The target was an acyltransferase from Bacteroidota, possibly a single domain of the protein. Its site combined a helical stretch near the N terminus, rich in aromatic and aliphatic side chains, with neighboring loops bearing several arginines and acidic residues.

Target sequence: MRLTQYYIRTFRPRFYAALTRLFYSGRNVQFGRDFLCDSIPKIMIDRGATLKIGEKVELRRNVEIRVHQNSKIEIGSNVRIDRGVRLLTTNTAELHLEEGVRVGLYTVFNGGDSIRVGAKSLISGFVYLQTSMHGFKDRSQNVQNQGYDHAPIKLGKDCWLGTHVVILPGVELGQGVVVGSNAVVTKSAEDYKVIGGIPAKVLKERT

The starting design was a 76-residue minibinder: SYDDDDDWSADPGVPSDRQQDLDNLGPALEEFRRDMQMVAMMERIIAENNGDESNPRVRAAKQVLREAGLIPPAPQ

A model of the two together, with the target as the first chain:
Amino acid sequence: MRLTQYYIRTFRPRFYAALTRLFYSGRNVQFGRDFLCDSIPKIMIDRGATLKIGEKVELRRNVEIRVHQNSKIEIGSNVRIDRGVRLLTTNTAELHLEEGVRVGLYTVFNGGDSIRVGAKSLISGFVYLQTSMHGFKDRSQNVQNQGYDHAPIKLGKDCWLGTHVVILPGVELGQGVVVGSNAVVTKSAEDYKVIGGIPAKVLKERT
Amino acid sequence: SYDDDDDWSADPGVPSDRQQDLDNLGPALEEFRRDMQMVAMMERIIAENNGDESNPRVRAAKQVLREAGLIPPAPQ
């Protein structure tokens, strides 16, 4: 054993997980067994909100979790979340990452409405899941004064989103959908479609 | 490979976050020094209070050291 390998691979993730439990555990924040993290995540949570982290969840560095108002974040067992990922919920939204989901670096879940990611789905880095849009139909007012429309996002199990994918409000992807990198997904897609482009269109079906 | 228990990455072919730390040790050594200072403080809290777990600071310190693998698990 080299000291640096032991520190980085074994000691640090356990030590920071222990500190995270010490700092944040409470009636509205729960951590499952064997939770590991490579830095103390930035957690901000309102009194009416809840955060539940399942068993064997692993966080890399600089993960940010914000659970505001009366919203909920639930991270299922065996989920792995890479560096710099941001999980945000507000209002009464619920963000659910089901068992075995993998999330690539710097991906953002912007949960003004609910987001569900089905089991074993693979989300690559730099993905943005956006559940909110500014209103803009009244050209007599500035966009910033036209409020927000919210709609949920749902991804089925075993989906694969390539890097730099954007998912817009209200999109539902069936199980096993594959999304090519850099796609902007504006409409729902059925099970096992391969989609891509701007706006994303069906390219083929998986066999 | 992003499925390695110890060295996973969600993106194929990308060096893991931990492997990047092993390739650039300066910041990791600074963290190590800070972490060991915190460990020493926790050990001092335990020693100054004779390991008395009626003290909540002693319980917290022992819990952290146990989870980090520096002292044995509590008896069941």
């Amino acid at each position: 054993m080299r000291l640096t390998q032991y520190y980085i691979r074994t000691f640090r993730p356990r030590f920071y997980a222990a500190l995270t439990r010490l700092f944040y555990s409470g009636r509205n924040v729960q951590f499952g067994r064997d939770f590991l993290c490579d830095s103390i995540p930035k957690i901000m949570i309102d009194r009416g909100a809840t955060l539940k982290i399942g068993e064997k969840v692993e966080l890399r560095r600089n993960v940010e979790i914000r659970v505001h108002q009366n919203s909920k974040i639930e991270i299922g067992s065996n989920v792995r979340i890479d560096r710099g990922v941001r999980l945000l919920t507000t209002n009464t939204a619920e963000l659910h990452l089901e068992e075995g989901v993998r999330v690539g670096l710097y991906t953002v879940f912007n949960g003004g409405d609910s987001i569900r990611v089905g089991a074993k789905s693979l989300i690559s880095g730099f993905v943005y899941l956006q559940t909110s849009m500014h209103g803009f139909k009244d050209r007599s007012q500035n966009v910033q004064n036209q409020g927000y429309d919210h709609a949920p996002i749902k991804l089925g199990k075993d989906c694969w989103l390539g890097t730099h994918v954007v998912i817009l409000p209200g999109v539902e992807l069936g199980q096993g959908v594959v999304v090519g990198s850099n796609a902007v997904v504006t409409k729902s897609a059925e099970d096992y479609k391969v989609i891509g482009g701007i706006p994303a269109k069906v390219l083929k079906e998986r066999t | 490979s992003y499925d390695d228990d110890d060295d996973w990455s969600a993106d194929p072919g990308v060096p893991s976050d931990r492997q990047q730390d092993l390739d650039n040790l300066g910041p990791a050594l600074e963290e190590f020094r800070r972490d060991m200072q915190m460990v020493a403080m926790m050990e001092r809290i335990i020693a100054e209070n004779n390991g008395d777990e009626s003290n909540p600071r002693v319980r917290a310190a022992k819990q952290v050291l146990r989870e980090a693998g520096l002292i044995p698990p509590a008896p069941q």

All structures and binding effects described here were computed, and none has been checked by experiment. Each variant was built on the best design so far, the current lead, and compared with it.

The first variant, Y2F, removed the hydroxyl from binder Tyr2, which lay against target Leu122. The predicted effect was neutral, and the starting design remained the lead. Phe2 rested on target Arg102 instead, suggesting that neither the hydroxyl nor the ring's exact partner mattered much.

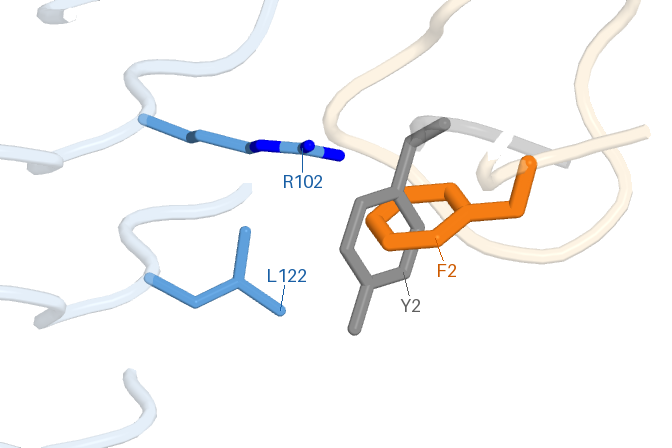
Y2F with target Arg102 and Leu122, showing the old side chain in gray, the new one in orange and target residues in blue. The close-ups each come from a single predicted structure, whose polar contacts are dashed; the text counts only contacts that most of the models share.

D3V replaced binder Asp3, which only grazed target Arg80 and Arg102. Predicted binding was essentially unchanged, and the substitution was not kept. Val3 found no lasting partner, so the acid had probably been too peripheral to benefit from those arginines.

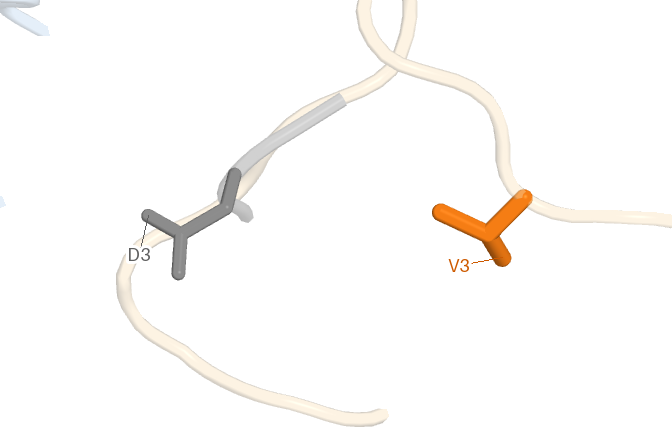
D3V, with the old binder superimposed on the new pose and no target residue near enough to draw.

D7K + D35H replaced two aspartates. Binder Asp7 brushed target Arg9 and Arg60, while Asp35 hydrogen-bonded to target Tyr7 and Tyr16 and lay against both, as well as Phe15. The predicted effect was positive, and this variant became the current lead. Lys7 hydrogen-bonded through its backbone to target Arg80 and Arg102. His35 retained the bonds to both tyrosines and packed against Phe15 and Tyr16. An imidazole may suit these aromatic surroundings better than a carboxylate, which is costly to strip of water, but neither substitution was tested alone.

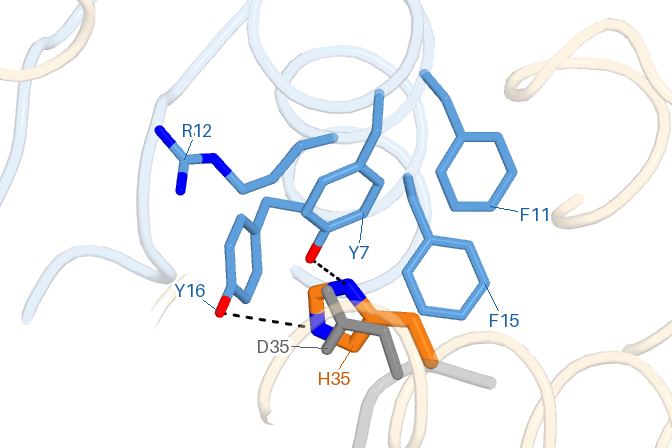
D35H with target Tyr7, Phe11, Arg12, Phe15 and Tyr16.

In F32M, the residue exchanged was binder Phe32, which leaned on target Tyr7 and hydrogen-bonded to it through the backbone. The substitution had a positive predicted effect and was carried forward. Met32 made the same contacts, and binder Glu31 added a backbone hydrogen bond to that tyrosine. A flexible hydrophobic chain may fit there more easily than a rigid ring, although the contacts alone did not explain the gain.

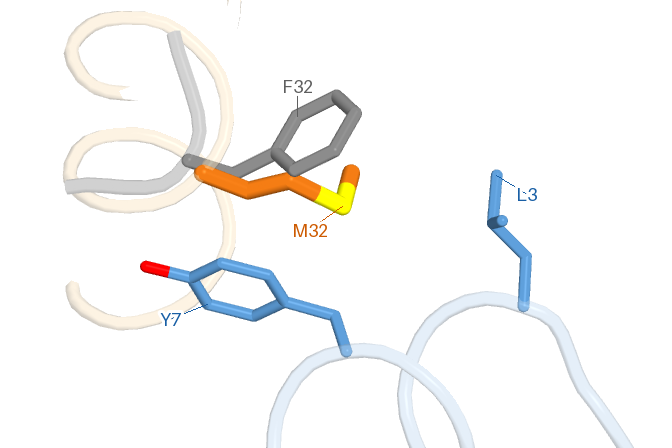
F32M with target Leu3 and Tyr7.

A68V enlarged binder Ala68, in the fourth helix, whose methyl group met target Phe11 and Phe15. Again the predicted effect was positive, and valine joined the lead. Val68 touched both rings and also reached target Arg14. Its extra carbons probably filled the space more completely, outweighing the loss of contacts between binder Val64 and target Leu19 and between binder Leu70 and target Phe11.

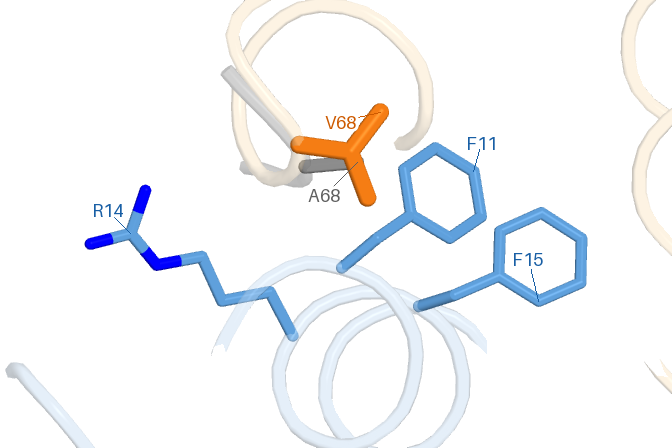
A68V with target Phe11, Arg14 and Phe15.

Q20K put a positive charge in place of binder Gln20, which hydrogen-bonded to target Arg83. With no appreciable predicted effect, the variant was set aside. Lys20 gave up the bond and sat near the like-charged arginine. Water may have screened the repulsion, and the original bond apparently contributed little.

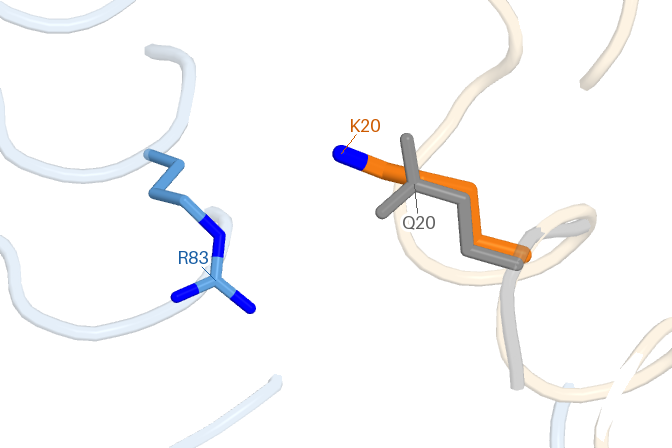
Q20K with target Arg83.

L29F introduced a ring at binder Leu29, which had only marginal contact with target Thr4. The predicted effect was negligible, so leucine stayed. Phe29 engaged the threonine no more closely, suggesting that the added bulk found no surface to cover.

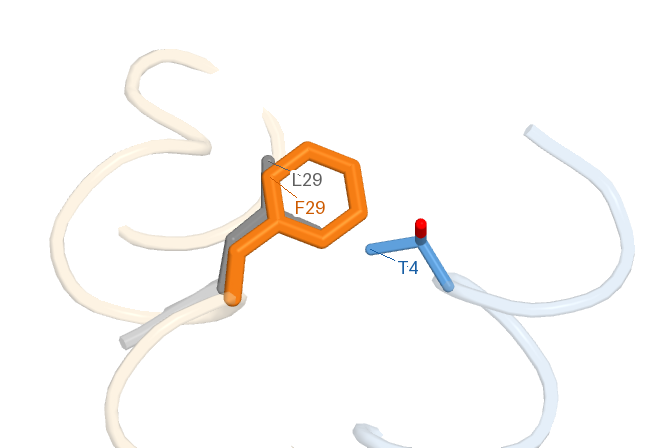
L29F with target Thr4.

E31G + M36F altered the binder's third helix. Glu31 formed salt bridges with target Arg12 and Arg61 and both hydrogen-bonded to and rested on target Tyr16, while Met36 lay against target Phe11. The predicted effect was strongly negative, and the pair was discarded. Gly31 was left with a backbone hydrogen bond to target Tyr7, and Phe36 contacted Tyr7 and Phe11. Losing the glutamate's polar network was a likely cause, compounded by glycine's tendency to destabilize helices, though crowding by the new ring could not be excluded.

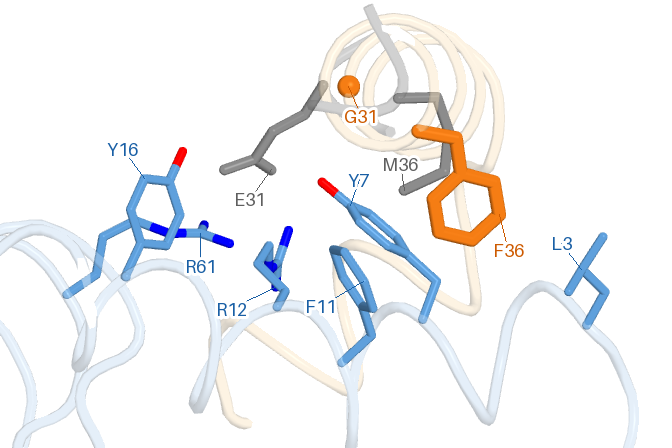
E31G + M36F with target Leu3, Tyr7, Phe11, Arg12, Tyr16 and Arg61.

V64I added a carbon to binder Val64, which sat on target Phe15 and Ala18. The prediction hardly moved, and the lead kept valine. Ile64 had the same partners, so the smaller branched side chain probably already covered the useful surface.

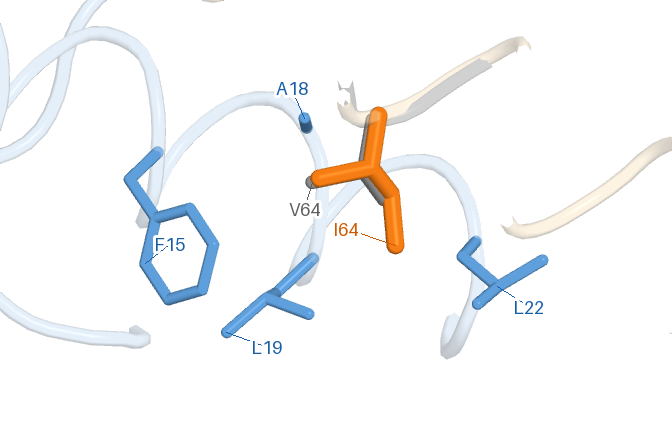
V64I with target Phe15, Ala18, Leu19 and Leu22.

L22P + M32E replaced two hydrophobic residues. Binder Leu22 nestled against target Gln5 and Ile8, and Met32 lay on target Tyr7, to which its backbone was hydrogen-bonded. Here the predicted effect was severely negative, and neither substitution was retained. The binder could not be placed reliably on the target, leaving no new contacts to interpret. Proline may have distorted the second helix, and glutamate may have put a charge where a nonpolar chain was needed; either or both could have been responsible.

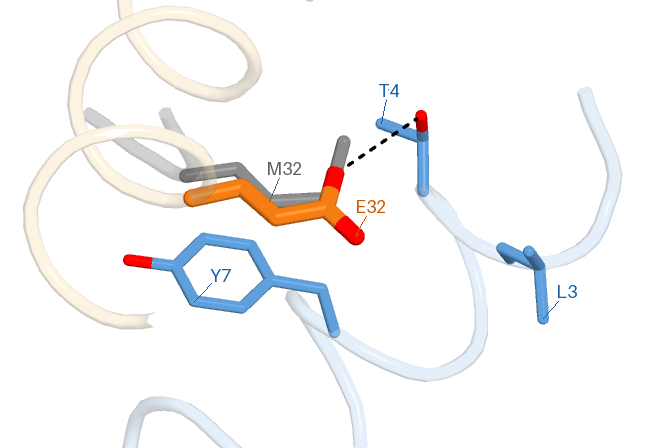
M32E with target Leu3, Thr4 and Tyr7.

K7R + L25P + Q63F touched three separate regions. Binder Lys7 made a backbone hydrogen bond to target Arg102, Leu25 rested on target Met1 and Thr4, and Gln63 skimmed target Ala18, Arg21 and Leu22. Together they had a positive predicted effect, and all three entered the current lead.

The backbone of Arg7 bonded to both target Arg80 and Arg102. Pro25 had little contact with target Thr4, but binder Leu29 now settled against it. Phe63 lay on target Ala18 and Arg21, where a ring could cover a methyl group and the aliphatic stem of an arginine. These gains may have offset the loss of salt bridges from binder Asp21 to target Arg61 and from binder Glu67 to target Arg21, but no single substitution could be credited.

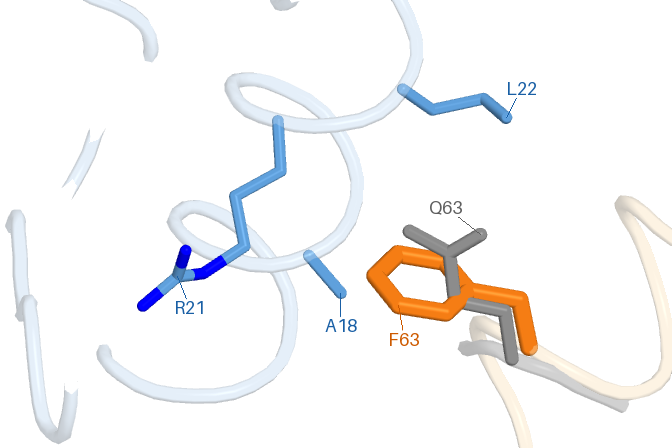
Q63F with target Ala18, Arg21 and Leu22.

D17S + Q20D + D21P rewrote much of the binder's second helix. Asp17 lay against target Arg83 and formed a salt bridge with it, Gln20 by now only brushed that arginine, and Asp21 touched target Ile8 while pairing with Arg12. A large negative effect was predicted, and the lead stood. Ser17 merely grazed target Arg60, and neither Asp20 nor Pro21 held a target contact. Binder Arg18 and Leu22 also lost their packing against target Ile8 and Gln5, respectively. The removal of the salt bridges, perhaps with distortion by proline, probably loosened this helix, and the new acid at position 20 did not compensate.

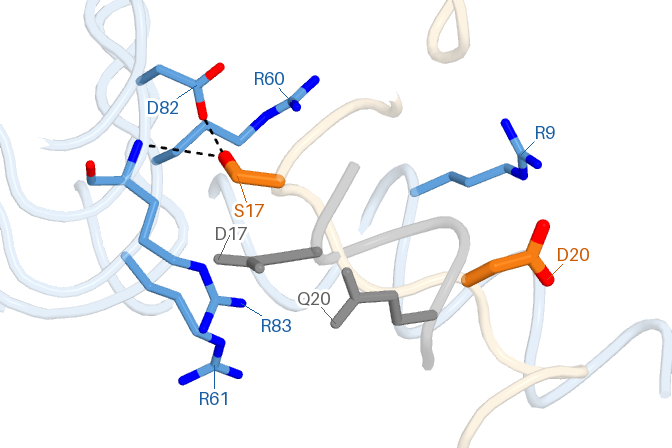
D17S + Q20D with target Arg9, Arg60, Arg61, Asp82 and Arg83.

P15K exchanged binder Pro15, a loop residue with no persistent target contact. The predicted effect was neutral, and proline was retained. Lys15 found no partner either, consistent with a side chain outside the interface.

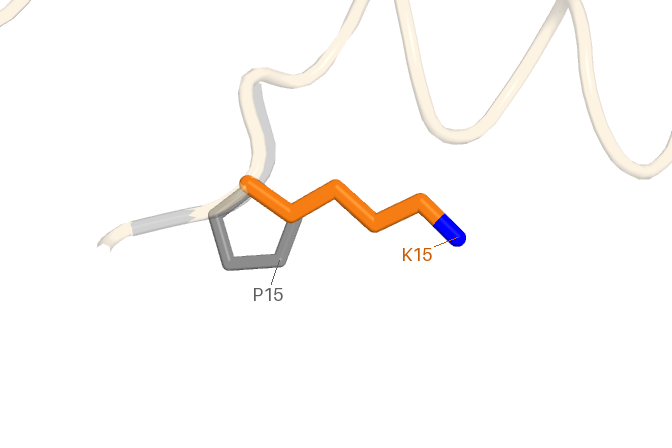
P15K, with no target residue near enough to draw.

F63Y added a hydroxyl to binder Phe63, which covered target Ala18 and Arg21. Predicted binding stayed about level, leaving the lead unchanged. Tyr63 lay against target Ala18 and Leu22 without forming a hydrogen bond, so the two rings seemed to offer comparable packing.

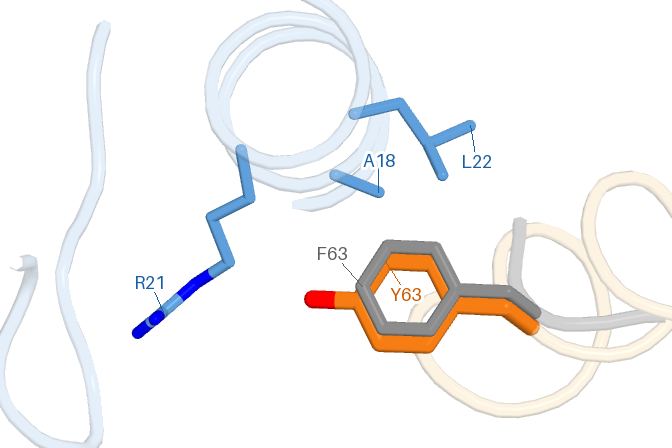
F63Y with target Ala18, Arg21 and Leu22.

R18H shortened binder Arg18, which formed a salt bridge with target Asp38 and lay against target Ile8 and the like-charged Arg60. Little difference was predicted, and the substitution was not adopted. His18 preserved the packing and hydrogen-bonded to Asp38. Relief from repulsion by Arg60 may have balanced the loss of the salt bridge.

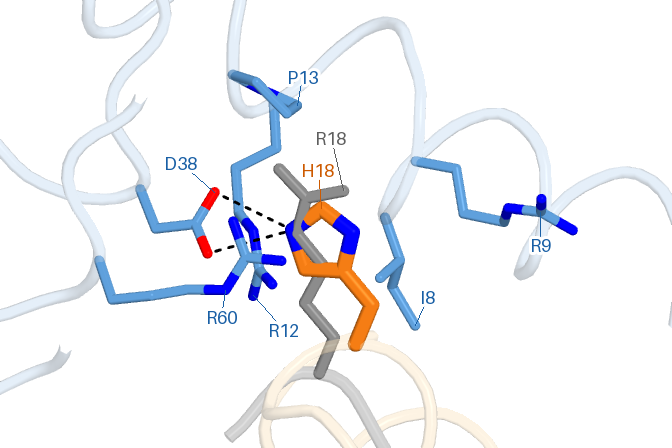
R18H with target Ile8, Arg9, Arg12, Pro13, Asp38 and Arg60.

D11F replaced binder Asp11, which touched target Ser124 and hydrogen-bonded to the backbone of Gly125 but sat near the like-charged Asp82. The net predicted effect was neutral, and aspartate stayed. Phe11 packed against target Leu105 and Phe126, while binder Arg7 lost its backbone hydrogen bonds and Trp8 lost its bond to target Glu58. New hydrophobic and ionic contacts, including a salt bridge from binder Arg18 to Glu58, may simply have offset the lost polar ones.

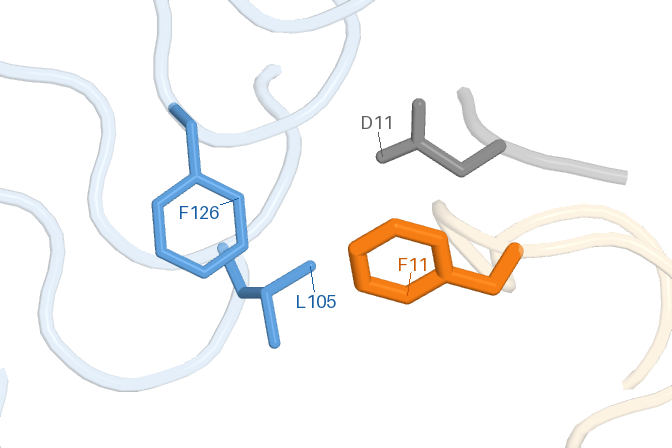
D11F with target Leu105 and Phe126, the old binder superimposed on the new pose.

The best design overall was therefore the lead established by K7R + L25P + Q63F. It differed from the start by D7R + L25P + F32M + D35H + Q63F + A68V, with a large improvement in predicted binding and a confidently modeled interface.

Final sequence: SYDDDDRWSADPGVPSDRQQDLDNPGPALEEMRRHMQMVAMMERIIAENNGDESNPRVRAAKFVLREVGLIPPAPQ

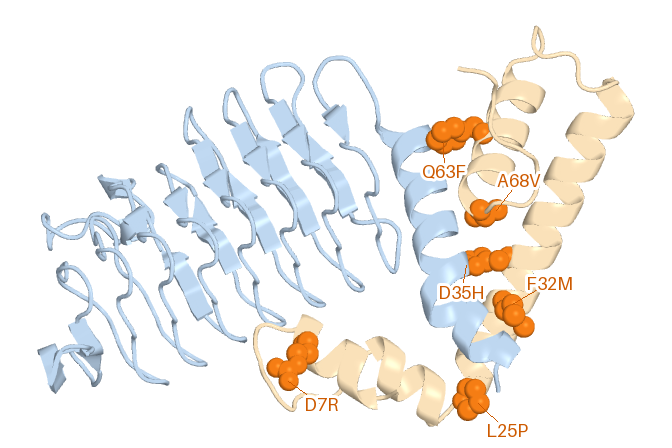
The final complex, with the target in pale blue, the binder in pale orange and side chains that differ from the start as orange spheres.

For this target, the predictions favored well-fitted nonpolar side chains along its N-terminal helical region: methionine at binder position 32 against target Leu3 and Tyr7, and valine at 68 against target Phe11, Arg14 and Phe15. Valine or isoleucine served at 64. Histidine at 35, bonding to the target's tyrosines, and an aromatic ring at 63 also belonged to the preferred design, though each arrived with other substitutions. At the target's loops, binder Trp8 lay among Glu58, Arg60, Arg80, Ile81 and Asp82, but was never varied, and the backbone at binder position 7 bonded to target Arg80 and Arg102.

The predictions also favored keeping acids at binder positions 17, 21 and 31, facing target Arg83, Arg12 and Arg61, and leucine at 22. They disfavored combinations that removed these acids, put proline at 21 or 22 or glycine at 31, or placed a charge at 32. Binder positions 2, 3, 11, 15, 18, 20 and 29 tolerated the single substitutions tried but offered no predicted gain.